Mutational analysis of a nanobody against a Photorhabdus stress responsive A/B barrel protein

A helical histidine, approached by nanobody tyrosine, phenylalanine and methionine side chains, marked the binding site on the target, the Stress responsive A/B Barrel Domain protein from Photorhabdus. The site extended along the histidine's helix to a neighbouring strand and a second helix. All structures and binding effects described here were predicted by a model, and none was measured experimentally.

Target sequence: MIRHILLLKFAPEIQEQQLTTIRDTAISMPHQIKGISSVVEWGGNVSSENKNKGFTHAITMTFDDQKAISNYLSHPAHDKLKDLLTDSVDDIIVFDYEV

Starting nanobody sequence: EVQLLESGGGEVQPGGSLRLSCAASGFTIANSFISWYRQAPGKQREWVSTIIPGGVTFYAESVKGRFTISRDNAKNTLYLQMSSLRAEDTAVYYCARFGIKTEGNVVRPTEMVWGQGTLVTVKP

Here is the predicted structure of the unmutated complex.
């Protein structure tokens, strides 16, 4: 299995409705896209170490295999999430590892 | 108790239209993730369309441009307007719902609840 982590640094002017729409879009993806083997988690930073570098939220997914990630990256639901993020983030970190 | 009841299925000619309804009880449809799925004979159930809280909609590529998902919050009812129907759209159509739960700073989906389904038959 492959764990896929997005760390999000939002533009300062982001509105609550924009945040909620991005969260809800990501949470809905396992029902739209085959090969996501876990629920999608949306989490806010709770670290007190001041090392988050302006990244405030994480999205975490687990995929069955590399083929499932390839399907996800080309899926229309992923394109929708990408469009929403493009309007809303100053930066994004993507980190994948085998589990 | 959360319940979903689909209706509006029937027989239709190719190119025809149908509107499916999903009456919801035990929860508020406006605050939920609600989807249509379908299962053709001998095939796995496949996702068709979703509406999320806030009203954003998503469609499977096979139905985009032909199907429209909507909801009536006053009637607590989900709809699927189907047009330009094809033989491959023949299936039992289900509505299904989940919400979110928050545990500390983590948000996760709740368990899915399914309706009983309504049959759509598009004649060859």

Residues were numbered sequentially along each chain, without an antibody numbering scheme. Initially, binder F33, I52, F58, F98 and I100 covered the target helix between D24 and Q32, binder Y37 hydrogen-bonded to the backbone of target H31, and part of CDR3 paired with the target strand around W42. Every mutation was in the binder, and each mutant was built on the running best, at first the starting design.

In I52->R/V56->M/V106->I/V107->Q, the original I52 touched target D24, V56 grazed target T21 and K80, and V106 met target E41. Binder V107 lay against target R23, I27 and W42. Predicted affinity trailed that of the running best by a wide margin. Q107 kept the backbone bond to target W42 and hydrogen-bonded to R23 but left I27, while R52 bonded to target T25. The new polar contacts probably compensated poorly for lost packing, although no mutation was isolated.

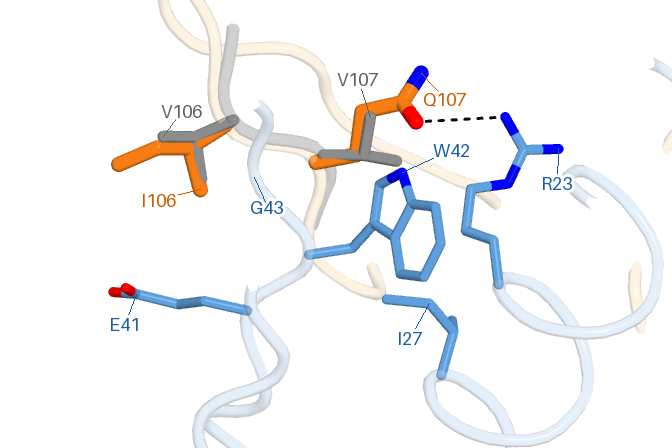
Binder V107->Q/V106->I near target R23, I27, E41 and W42, with old side chains gray, new ones orange and target residues blue. Here and below, any dashes link polar atoms that lie close in one sampled model; only those that persist from model to model count as bonds in the text.

F33->H/F98->Y/R108->K/P109->I replaced three residues that shared target I27, along with R108, which formed a salt bridge with target E41. In the model, these mutations appeared to leave the binder worse at binding. H33 retained the phenylalanine's partners and I109 still reached target I27, but binder Y98 and V107 no longer did, and K108 lacked the salt bridge. Either loss may have contributed.

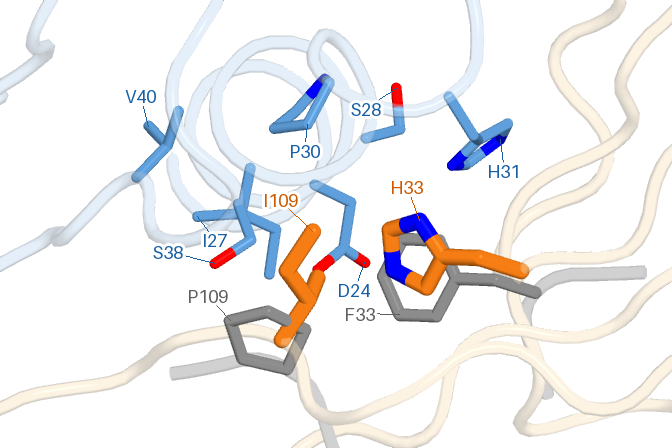
Binder F33->H/P109->I near target D24, I27, S28 and P30.

F98->Y alone added a hydroxyl to a CDR3 ring that contacted target I27, S28 and H31. The predicted result was approximate parity, and the running best was retained. Y98 touched only target H31, while CDR2 gained contacts with target D24 and K80, possibly in compensation. By itself, the tyrosine therefore did not account for the preceding loss.

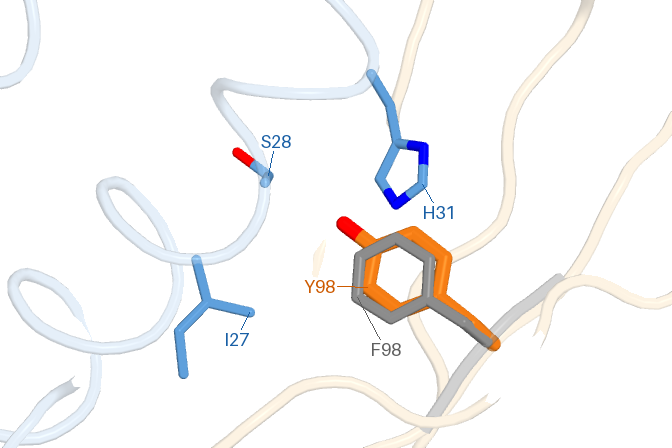
Binder F98->Y beside target I27, S28 and H31.

F33->R placed a charge in CDR1, where the phenylalanine rested on target D24, I27 and S28. Computed affinity fell far below that of the running best. The mutant could not be positioned reliably, so its contacts remained unknown. A flexible, charged side chain was presumably a poor substitute for a flat ring on this helix, despite the nearby aspartate.

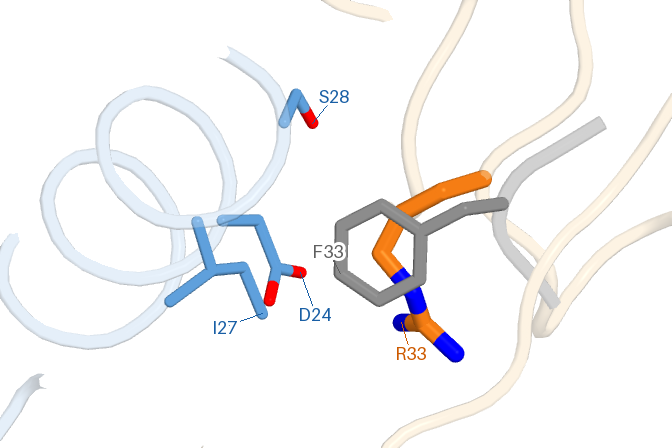
Binder F33->R with target D24, I27 and S28.

F33->T/I100->V/N105->Q changed the same ring together with I100, which touched target I27, and N105, which met target G44 and V46. The modelled binder appeared weaker for it. V100 and Q105 preserved their predecessors' contacts, but T33 only skimmed target D24 and S28, and binder P109 lost target I27 and V39. Reduced coverage of the helix was a plausible cause.

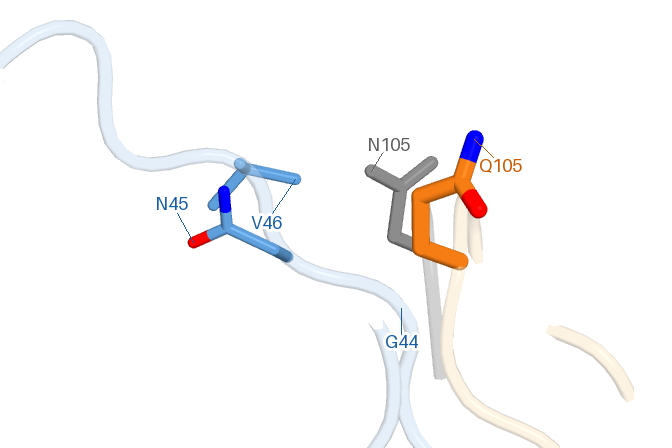
Binder N105->Q near target G44, N45 and V46.

Before G54->I/F98->V/V106->L, G54 lay at the edge of target Q17, F98 spanned target I27, S28 and H31, and V106 touched target E41. The mutant showed a large predicted loss. I54 reached target T21 and L106 kept target E41, but V98 held only target H31, and binder V107 and P109 also left target I27. That wider uncovering, or the loss of glycine's backbone freedom, may have been responsible.

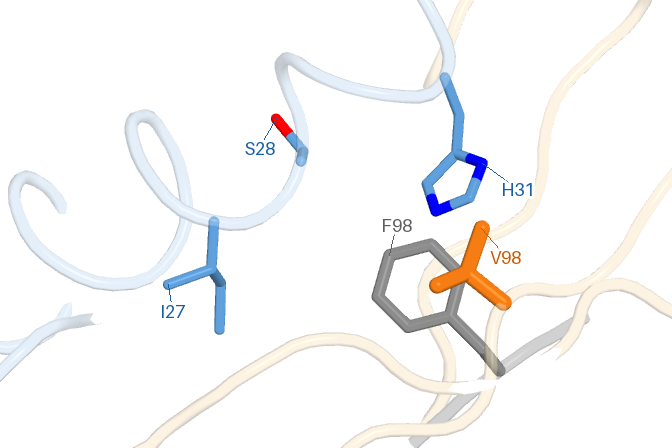
Binder F98->V beside target I27, S28 and H31.

N105->T replaced an asparagine that touched target V46 and shared a backbone hydrogen bond with target G44. Expected affinity roughly equalled that of the running best, and the mutation was not kept. T105 still bonded to target G44 and contacted V46, although binder V106 lost target E41. A small polar residue seemed sufficient here.

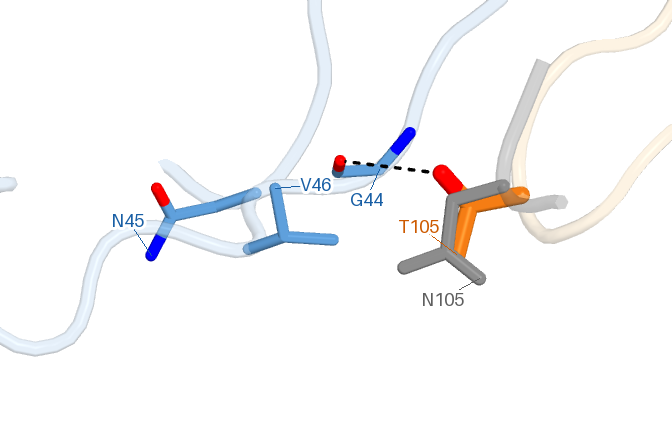
Binder N105->T near target G44, N45 and V46.

I52->L/F98->L/M112->D altered the CDR2 contact with target D24 and two CDR3 residues lying against target H31. In the model, binding appeared poorer. L52 stayed on target D24, and L98 kept target S28 and H31, adding a backbone hydrogen bond to the latter but losing I27. D112 made no lasting contact. Thinner nonpolar cover around the histidine offered one explanation.

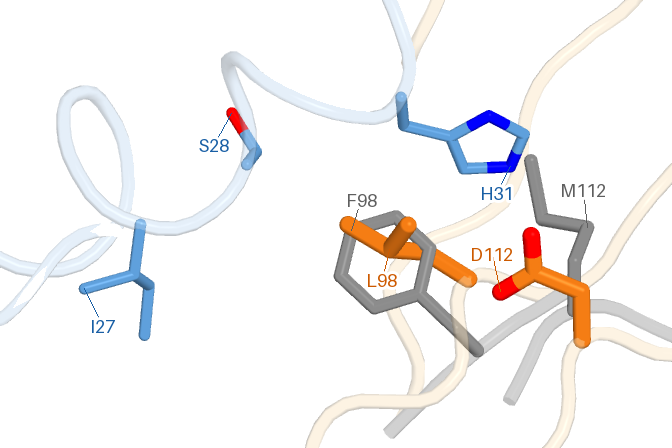
Binder F98->L/M112->D near target I27, S28 and H31, with the old binder superimposed on the new pose.

V107->I enlarged the valine lodged among target R23, I27 and W42. Predicted affinity was essentially unchanged, and valine was retained. I107 kept these partners and the backbone bond to target W42, while binder P109 lost target V39. The site apparently accommodated an extra carbon without benefiting from it.

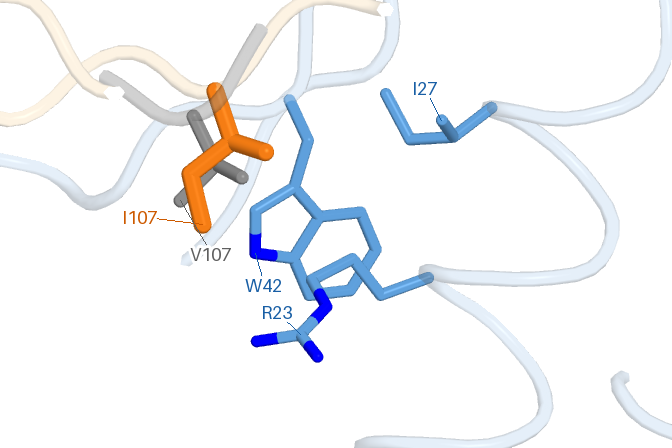
Binder V107->I among target R23, I27 and W42.

V56->I lengthened a CDR2 side chain that only just reached target T21 and K80. Its predicted affinity exceeded that of the running best, and it was carried forward. I56 settled against target K80, although binder F98 lost target S28. The added carbon probably improved contact with the lysine, whose long hydrocarbon stem offers nonpolar surface beneath the charged tip.

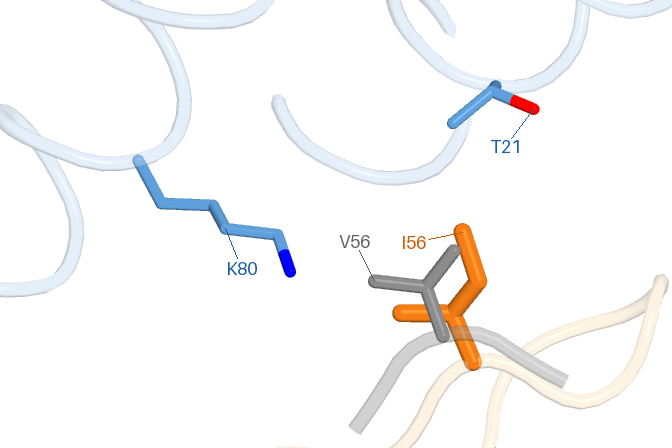
Binder V56->I near target T21 and K80.

I34->M/T102->R/V107->Y/R108->E changed two residues without stable target contacts, I34 and T102, along with V107, bonded to target W42, and R108, salt-bridged to target E41. The model indicated better binding, and this mutant became the running best. The pose shifted: Y107 lay against target R23 and I27 with its backbone bonded to target V40, and binder N105 exchanged its bond to target G44 for one to W42. E108 moved onto target V39, and framework W47 gained a hydrogen bond to target Q32 and contacts with H75 and P76. M34 remained out of contact, and R102 approached the like charge of target R23. The new strand pairing and framework contacts probably outweighed the electrostatic costs, but no single mutation could be credited.

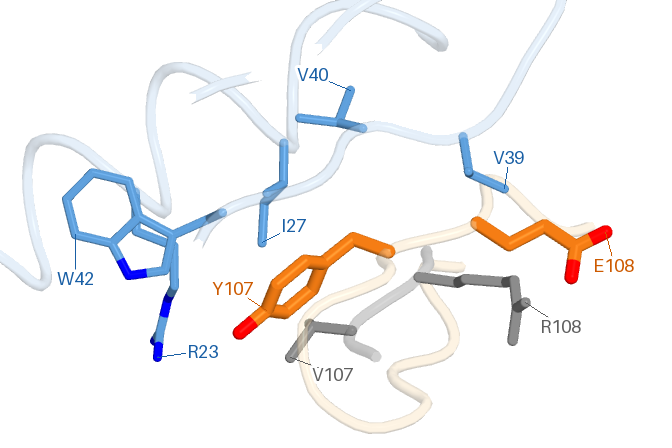
Binder V107->Y/R108->E near target R23, I27, V39, V40 and W42, with the old binder superimposed on the new pose.

In I52->N/I100->L/P109->T, the outgoing residues touched target D24, target I27, and target P30 and H31, respectively. The predicted loss of affinity was large. L100 kept its contact and T109 hydrogen-bonded to target H31 and S38, but N52 scarcely reached target D24, and binder W47, T50 and F98 each lost an interaction with target Q32. Polar replacements again seemed to loosen the fit on the helix.

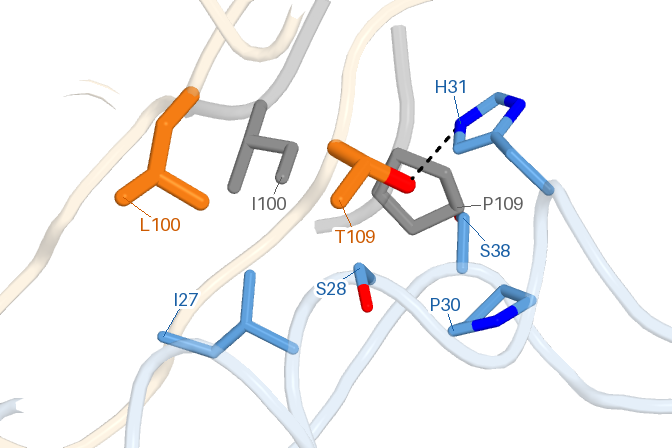
Binder P109->T/I100->L near target I27, P30, H31 and S38.

I52->S/T57->D/N105->K/M112->S removed I52 from target D24, T57 from the fringe of target K80, N105 from target W42 and G43, and M112 from target H31. Computed affinity lagged far behind that of the running best. S52 hydrogen-bonded to target D24, but D57 remained marginal, and K105 and S112 had no persistent partners. The pose moved, and binder Y37 lost its bond to target H31. Simultaneous disruption at the strand and helix was the likely cause.

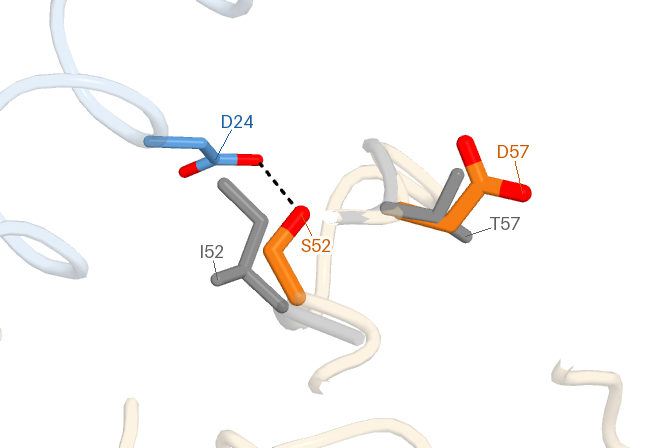
Binder I52->S/T57->D with target D24, the old binder superimposed on the new pose.

F98->L/N105->P/V106->R/T110->I was confined to CDR3, where F98 contacted target S28, H31 and Q32, N105 and V106 lined the target strand, and T110 grazed target H31. In the model, it left the binder much worse at binding. L98 retained only target H31, and the other new residues had no steady contacts, although binder R102 gained a salt bridge with target D24. Proline lacks a backbone NH and fits strands poorly, so it may have disrupted the pairing.

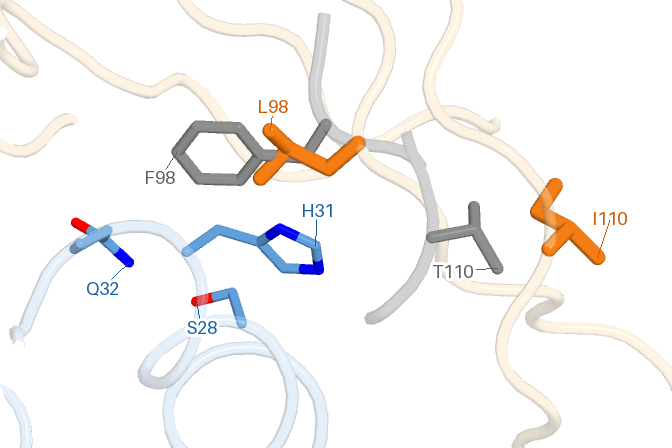
Binder F98->L/T110->I near target S28, H31 and Q32.

T50->P/I52->V/Y59->N affected CDR2, where T50 hydrogen-bonded to target Q32, I52 touched target D24, and Y59 brushed target P76. The prediction was near parity, so the running best stood. P50 touched target Q32 without the bond, V52 kept target D24, and N59 stayed peripheral. New contacts from binder P53 to target D24 and binder F58 to target P76 may have balanced the losses around target Q32.

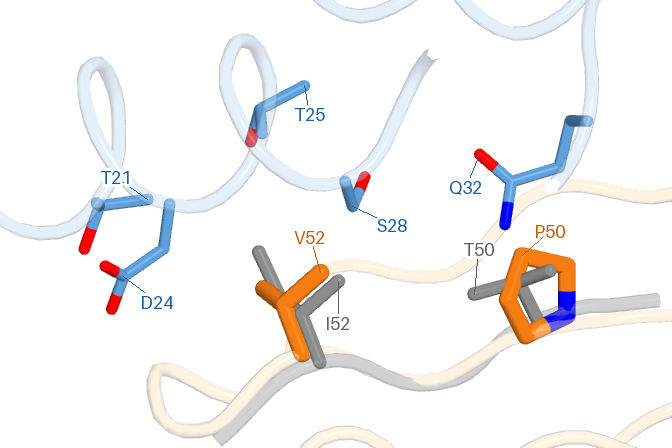
Binder I52->V/T50->P near target D24, T25, S28 and Q32.

Before I52->L/N105->T/V106->K, I52 met target D24, N105 paired with the backbone of target W42, and V106 lay over target V39 and E41. The mutant's predicted affinity surpassed that of the running best, which it replaced. L52 touched both target D24 and T25, T105 and K106 preserved the strand contacts, and binder Y107 gained target W42. Fuller packing probably helped. K106 may also have complemented the charge of target E41, but no salt bridge appeared and the contributions were not separated.

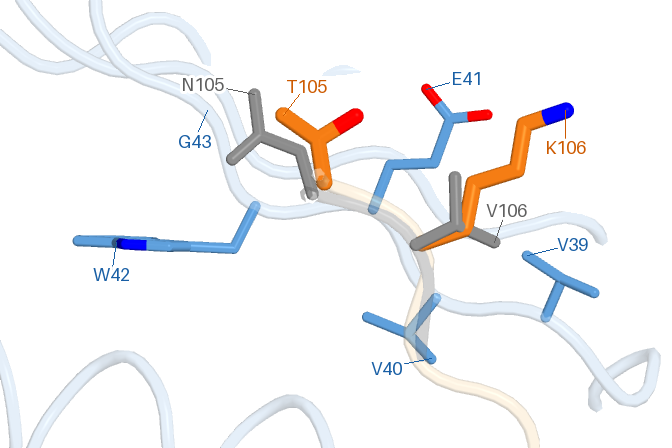
Binder N105->T/V106->K along target V39, E41, W42 and G43.

I29->L exchanged a CDR1 residue that had no sustained contact with the target. The modelled binder appeared neither better nor worse, and the mutation was not adopted. L29 also lacked contacts, consistent with a conservative change outside the interface.

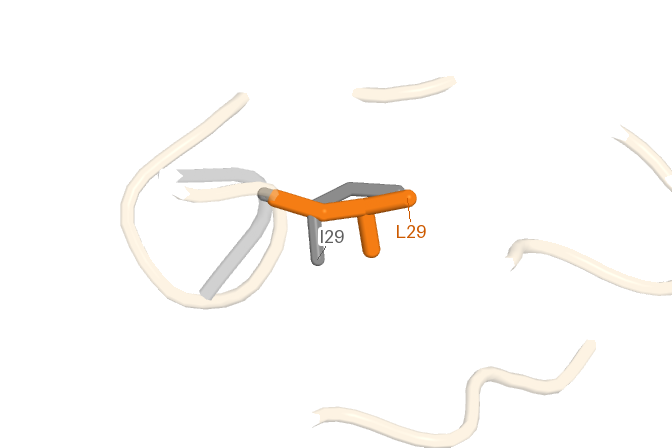
Binder I29->L, with no target residue near enough to be drawn.

In P53->S/G54->P/F58->L/Y59->R, the original F58 bridged target Q32, A77 and K80, whereas the other three only grazed target D24, Q17 and P76. A large affinity loss was predicted. L58 kept only target K80, the other replacements remained marginal, and binder F33 lost target I27. Removing the ring between the helices was a plausible cause, as was constraining the loop with proline in place of glycine.

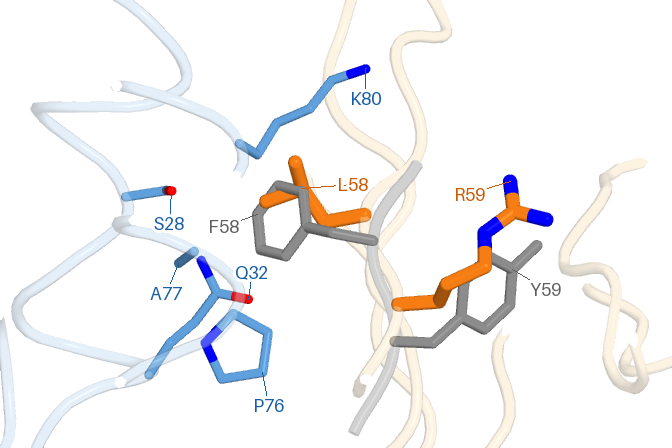
Binder F58->L/Y59->R near target Q32, P76, A77 and K80.

P109->L replaced the proline seated against target P30, H31 and S38. Expected affinity trailed that of the running best. L109 contacted target I27, S28 and H31 instead, while binder F33 lost target S28 and binder W47 lost its bond to target Q32 and its contact with P76. The longer, less constrained residue apparently disturbed the fit beyond its own position.

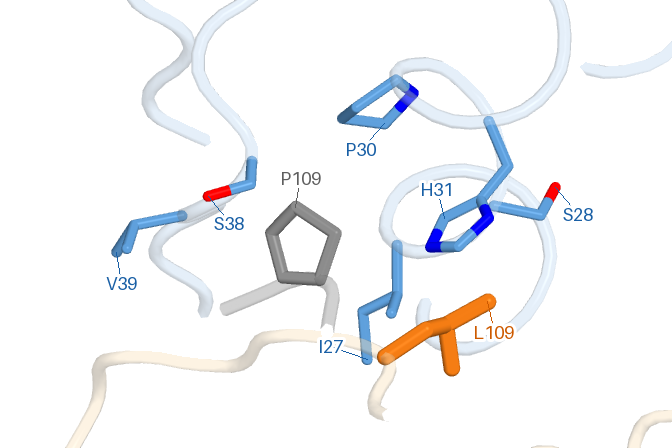
Binder P109->L near target I27, S28, P30, H31 and S38.

The best design overall carried I34->M/I52->L/V56->I/T102->R/N105->T/V106->K/V107->Y/R108->E. It was predicted to bind far better than the starting nanobody, and its interface was modelled with confidence.

Final nanobody sequence: EVQLLESGGGEVQPGGSLRLSCAASGFTIANSFMSWYRQAPGKQREWVSTILPGGITFYAESVKGRFTISRDNAKNTLYLQMSSLRAEDTAVYYCARFGIKREGTKYEPTEMVWGQGTLVTVKP

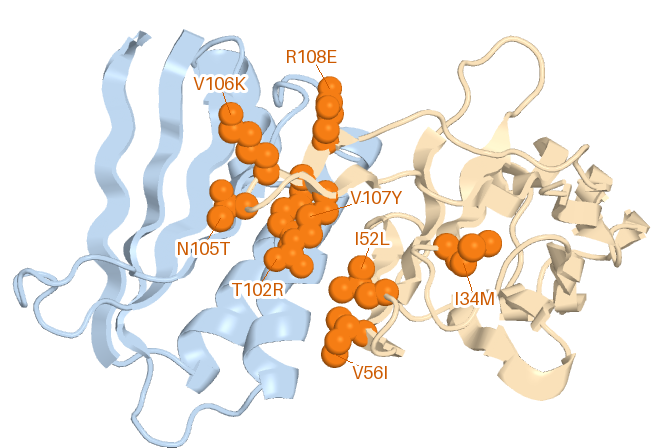
The whole final complex, with the target pale blue, the binder pale orange and side chains differing from the start as orange spheres.

The predictions favored nonpolar cover over the target helices, even where the target side chains were charged. That meant aromatic rings at binder positions 33, 58 and 98, an aliphatic residue at 52 against target D24, and isoleucine at 56 against target K80. Binder I100 covered target I27, binder Y37 and M112 engaged target H31, and binder W47 and T50 hydrogen-bonded to target Q32. Along the target strand, the favored CDR3 made backbone bonds to target V40 and W42, with a small polar residue at 105, a hydrophobic or aromatic one at 107 and proline at 109. Lysine was accommodated at binder position 106, and the salt bridge from 108 was dispensable in the shifted pose.

Single mutations argued directly against arginine at binder position 33 and leucine at 109. Combined mutants argued, less conclusively, against polar residues at 52 and 112, aliphatic replacements at 58 and 98, loss of glycine at 54, and proline or lysine at 105. Overall, the predictions favored preserving helix packing and strand pairing over trading either for an additional side-chain hydrogen bond or salt bridge.